The binder covers a mixed surface on Protein SENSITIVITY TO RED LIGHT REDUCED 1, from Pentapetalae. Helices and loops both contribute to it, setting aromatic and aliphatic side chains among polar and acidic ones.

Target sequence: MQICMKKLEMSQFFLNLLDEIQTPEMMNYFHRVLSSELKMKMVIYGIGSIESYESPRLQLSLAILLKRKFNWIGDIEVFDPILSATESRVLEALECSVLSINEQGRRQAEKPTMFFMPHCEAELYDNLLQANWEARLLNCTVLFGNSFETYKQHLSEYKNSAIVDSTRHILAVRKFTDEFRIKTISDTYFSAFHDSSWHFFRPVLETELQLSNL

Starting design, a 93-residue minibinder: GDAEIKRMQKQVDEIEEALRAESFTPEDLVKFYLIIRKNLKILMDADDDDNKVANRVFLRLLNAHSIVYPYLEHYVENNDDELAKRISAILKS

Every structure and binding outcome here is computed rather than measured, so any of them may be mistaken. Each variant is built on the baseline, the best design so far, and compared with it.

## F58I and S66P

What happens when the binder's third helix takes both F58I and S66P?

Result: The pair is predicted to be very harmful. In the baseline, binder F58 rests against target Y158, N160 and I163, while binder S66 only grazes the surface. The variant cannot be placed reliably. Isoleucine removes an aromatic ring and proline tends to disrupt helices, so either could be responsible.

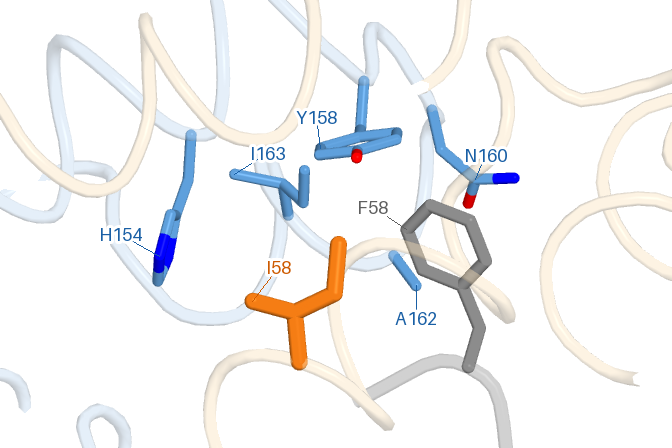
F58I, laid onto the baseline's pose near target Y158, N160 and I163, with the old side chain gray, the new one orange and target residues blue. Throughout, dashed lines are the polar contacts of just the one model drawn; only those that persist from model to model count as bonds in the text.

## L43R and Y71N

How does the binder fare with L43R in helix 2 and Y71N in helix 3?

Result: It is a far poorer predicted binder, with no dependable pose. Binder L43 makes little contact in the baseline, whereas Y71 lies against target F190 and S191. Losing that ring is a plausible cause, but the substitutions are not tested separately.

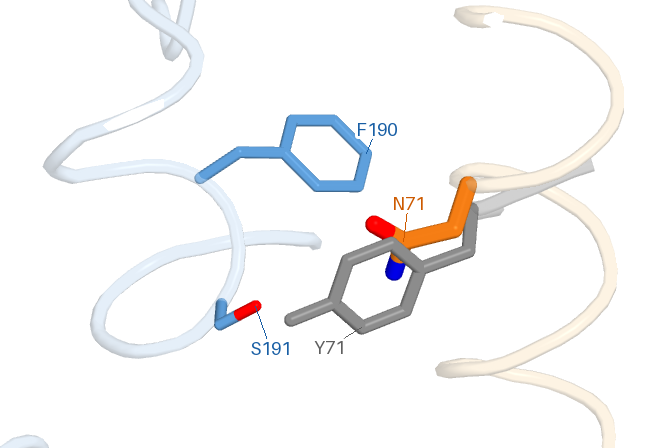
Y71N beside target F190 and S191.

## H74T

What does H74T, farther along helix 3, do on its own?

Result: This substitution is predicted to be very harmful. Binder H74 hydrogen-bonds to target D187 and leans on target F190. Threonine is probably too short to do both jobs, though the variant gives no reliable pose to inspect.

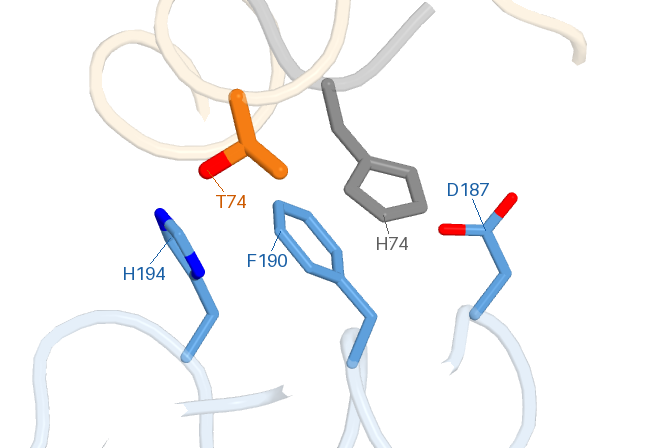
H74T with target D187, F190 and H194.

## E22D

Does shortening a binder loop residue with E22D matter?

Result: The variant is a poorer predicted binder, and its placement is uncertain. Binder E22 hydrogen-bonds to target S55 and S191, despite the like charge of target E54 nearby. Aspartate keeps the charge but is one carbon shorter, which suggests that reach matters here.

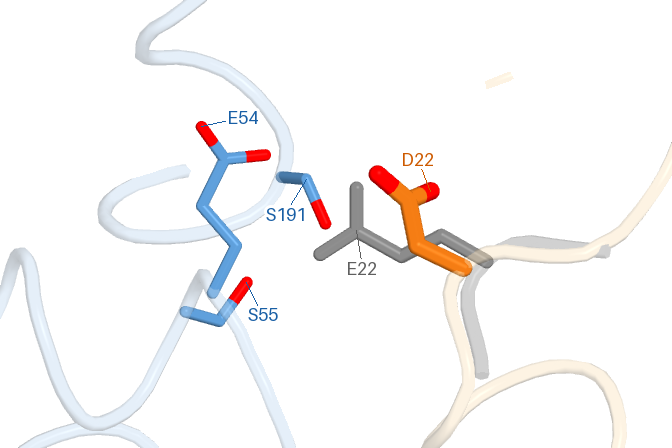
E22D near target E54, S55 and S191.

## L62F

What comes of putting an aromatic ring in helix 3 with L62F?

Result: L62F is predicted to be very helpful. The binder's leucine touches target H154, Y158 and I163. Phenylalanine keeps these partners and also reaches target Y151 and L155, apparently filling a largely hydrophobic patch more completely. Elsewhere, binder R37 now meets target Y158 and binder D47 settles against target S161, although binder D49 nears the like-charged target D165. This variant becomes the baseline.

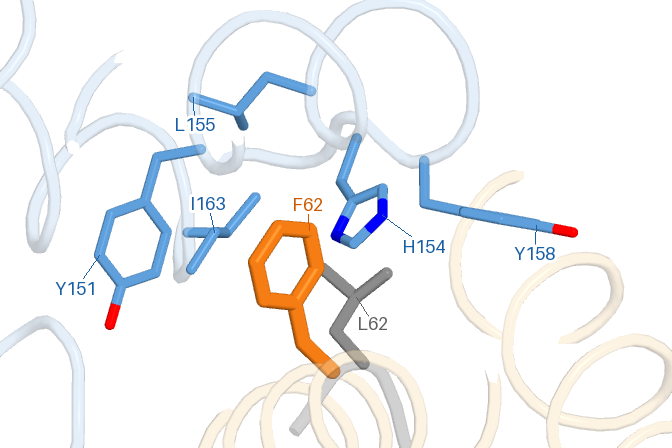
L62F among target Y151, H154, L155, Y158 and I163.

## H65R and H74E

What if two helix 3 histidines give way to charged residues, as H65R and H74E?

Result: Together they make a far poorer predicted binder, one without a trustworthy pose. In the baseline, binder H65 sits against target H154 and Y158. H74E puts an acid where the binder meets target D187, so repulsion is possible, but the arginine may also contribute.

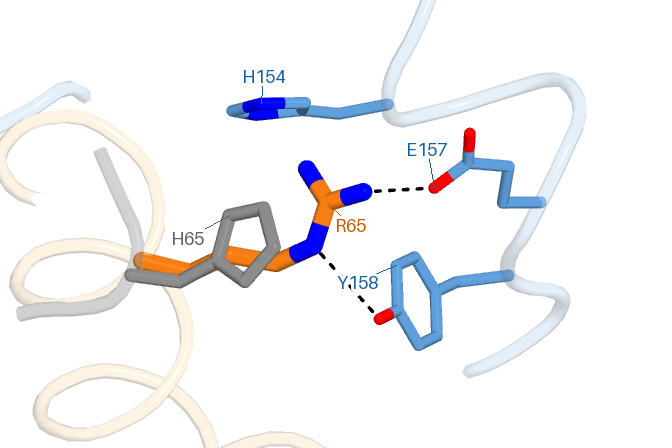
H65R near target H154, E157 and Y158.

## R20A and F58H

How do R20A in helix 1 and F58H in helix 3 act together?

Result: The combination is predicted to be very harmful. Binder A20 still touches target Y53, as the arginine does. Binder H58 gains a hydrogen bond to target N160, but both it and binder F62 lose contact with target Y158. New hydrogen bonds also join binder N63 to target E123 and the backbone of target A122. The lost aromatic packing may outweigh these gains, though neither substitution is isolated.

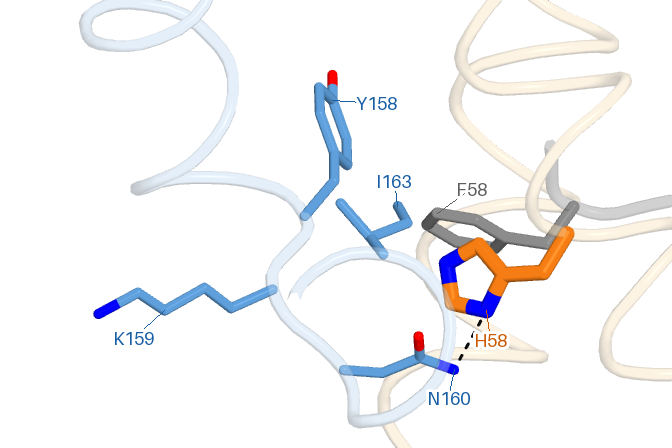
F58H with target Y158, K159, N160 and I163.

## R20W and L40Y

What is the effect of adding aromatic bulk through R20W and L40Y?

Result: This is a much poorer predicted binder. In the baseline, binder R20 lies against target Y53, and binder L40, in helix 2, against target Y158. Either new ring might crowd its partner, but with no reliable pose the cause stays open.

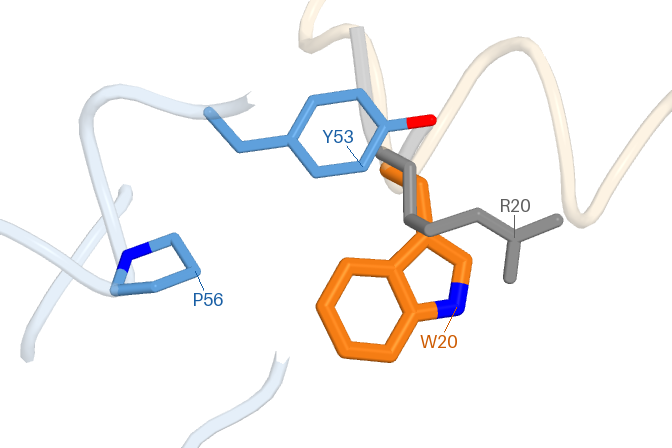
R20W beside target Y53 and P56.

## N63H

How does helix 3 respond to N63H?

Result: The variant is a better predicted binder. Binder N63 contacts target E121, and histidine extends that contact to target C120. The ring seems to cover more of this target loop, even as binder D47 loses some packing against target S161. N63H joins L62F in the baseline.

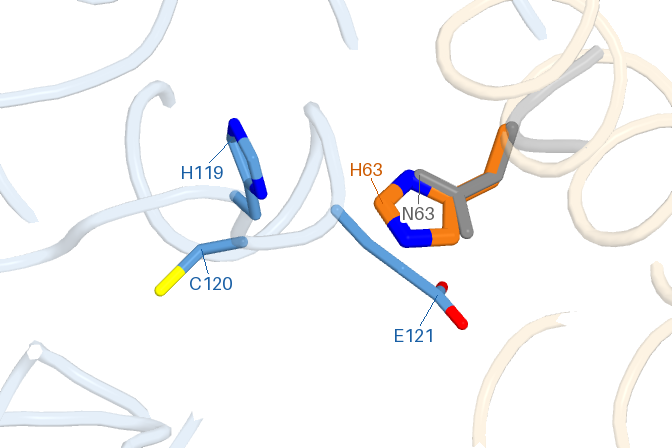
N63H next to target H119, C120 and E121.

## F62R

What happens when F62R trades the binder's ring for a long, charged side chain?

Result: F62R is predicted to be very harmful, and the binder's position becomes uncertain. Phenylalanine here spans target Y151, H154, L155, Y158 and I163. Burying a charge among them is probably costly, consistent with both leucine and phenylalanine faring better.

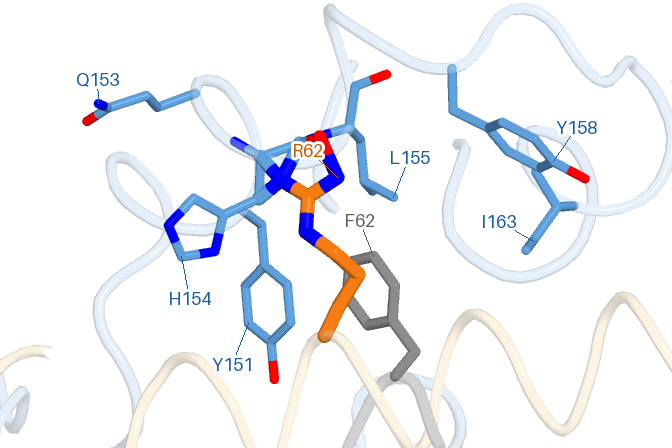
F62R among target Y151, H154, L155, Y158 and I163.

## F58R

And what about the same exchange one helical turn away, F58R?

Result: It gives a poorer predicted binder. Binder R58 keeps contact with target N160 but gives up target Y158 and I163. Binder D47 also loses its hydrogen bonds to target S161, while binder Y71 gains one to target S191. As with histidine at position 58, the replacement appears unable to match phenylalanine's packing against the target tyrosine.

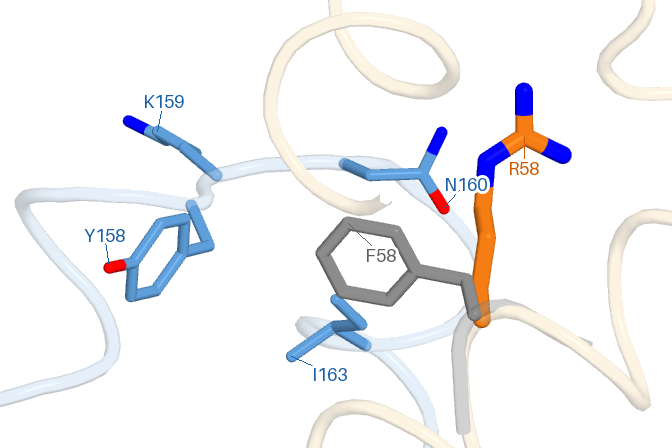
F58R near target Y158, K159, N160 and I163.

## D49P and Y71H

What follows from pairing D49P, in a binder loop, with Y71H in helix 3?

Result: The pair is predicted to be helpful. The contacts explain little, since both positions keep their partners: target S161 for binder P49, and target F190 and S191 for binder H71. Binder D47 regains its packing against target S161. Proline may steady the loop, but the credit cannot be divided. Both substitutions enter the baseline.

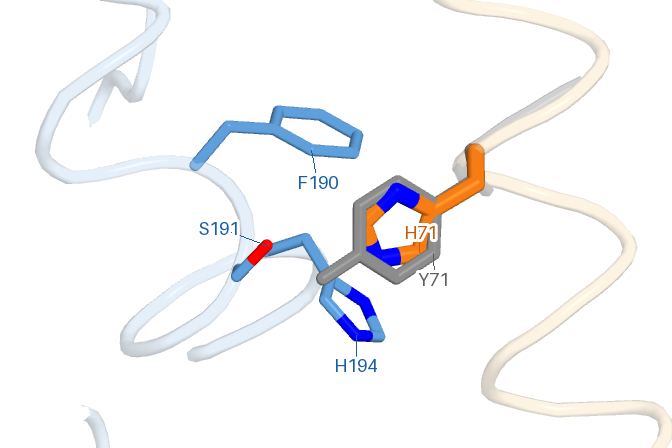
Y71H with target F190, S191 and H194.

## H65N

Does H65N, a smaller polar side chain in helix 3, change anything?

Result: It is predicted to be harmless, with no clear gain. Binder H65 rests on target H154 and Y158, while asparagine only brushes them, so this packing seems dispensable. The baseline keeps H65.

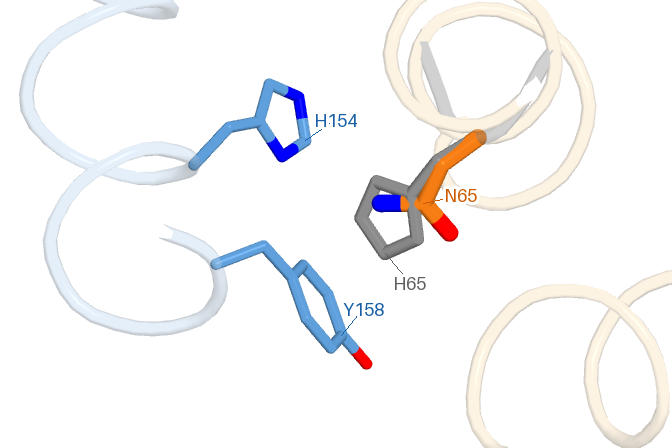
H65N beside target H154 and Y158.

## H63Y

What does a larger ring do in the binder variant H63Y?

Result: The variant is neither a better nor a poorer predicted binder. Tyrosine retains target C120 and E121, reaches target H119 and hydrogen-bonds to its backbone. The added contacts bring no evident benefit, perhaps because either ring covers the loop well enough. H63 stays in the baseline.

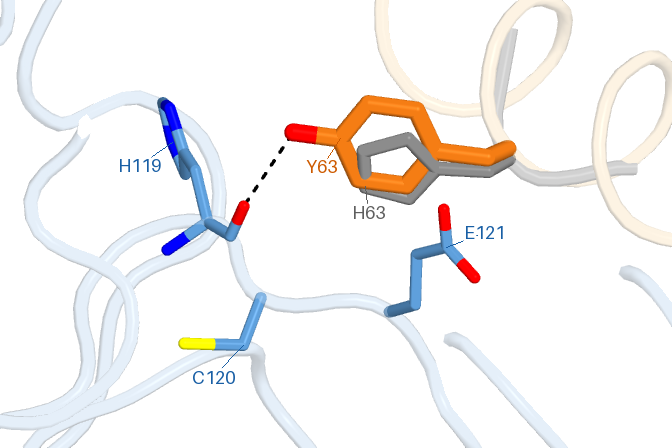
H63Y next to target H119, C120 and E121.

## M44D

How does M44D, which puts an acid in helix 2, turn out?

Result: M44D is predicted to be harmless, leaving the design about level. Like methionine, binder D44 touches target Y158, and it adds hydrogen bonds to the backbone of target K159 and N160. Binder R37 forms a salt bridge with target E157, but it and binder H65 both lose contact with target Y158. Polar gains may simply balance packing losses, and the baseline retains M44.

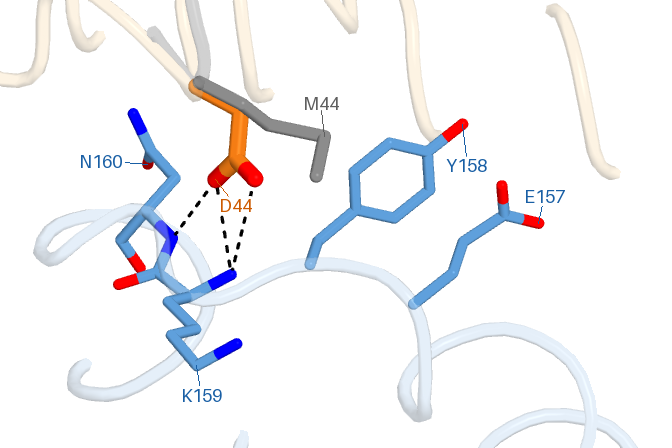
M44D near target E157, Y158, K159 and N160.

## What this target wants

The best design carries D49P, L62F, N63H and Y71H, and is a far better predicted binder than the start, with a confidently modelled interface.

Final sequence: GDAEIKRMQKQVDEIEEALRAESFTPEDLVKFYLIIRKNLKILMDADDPDNKVANRVFLRLFHAHSIVYPHLEHYVENNDDELAKRISAILKS

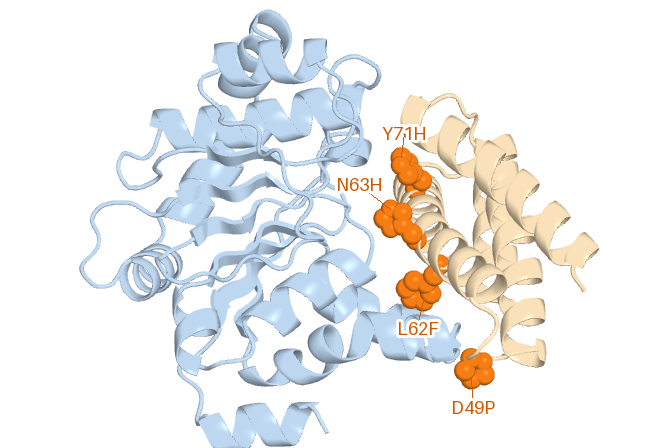
The final complex, with the target pale blue, the binder pale orange and side chains that differ from the start as orange spheres.

The predictions favor an interface built on binder helix 3, with phenylalanines at 58 and 62 covering the patch around target Y158 and I163. They also favor a ring, histidine or tyrosine, at binder position 63, against target C120 and E121. Farther along, binder H71 and H74 meet target F190, with H74 also hydrogen-bonding to target D187. The benefit of binder H71 is seen only alongside P49. At binder position 22, glutamate is preferred to aspartate, probably for its reach to target S55 and S191.

Binder positions 44 and 65 look more forgiving, accepting aspartate and asparagine respectively. The predictions disfavor arginine at binder 58 or 62 and the shorter side chains tried at 22 and 74. Paired substitutions also suggest caution with proline inside helix 3, with added bulk at binder 20 and 40, and with giving up the phenylalanines' packing on target Y158 for extra hydrogen bonds.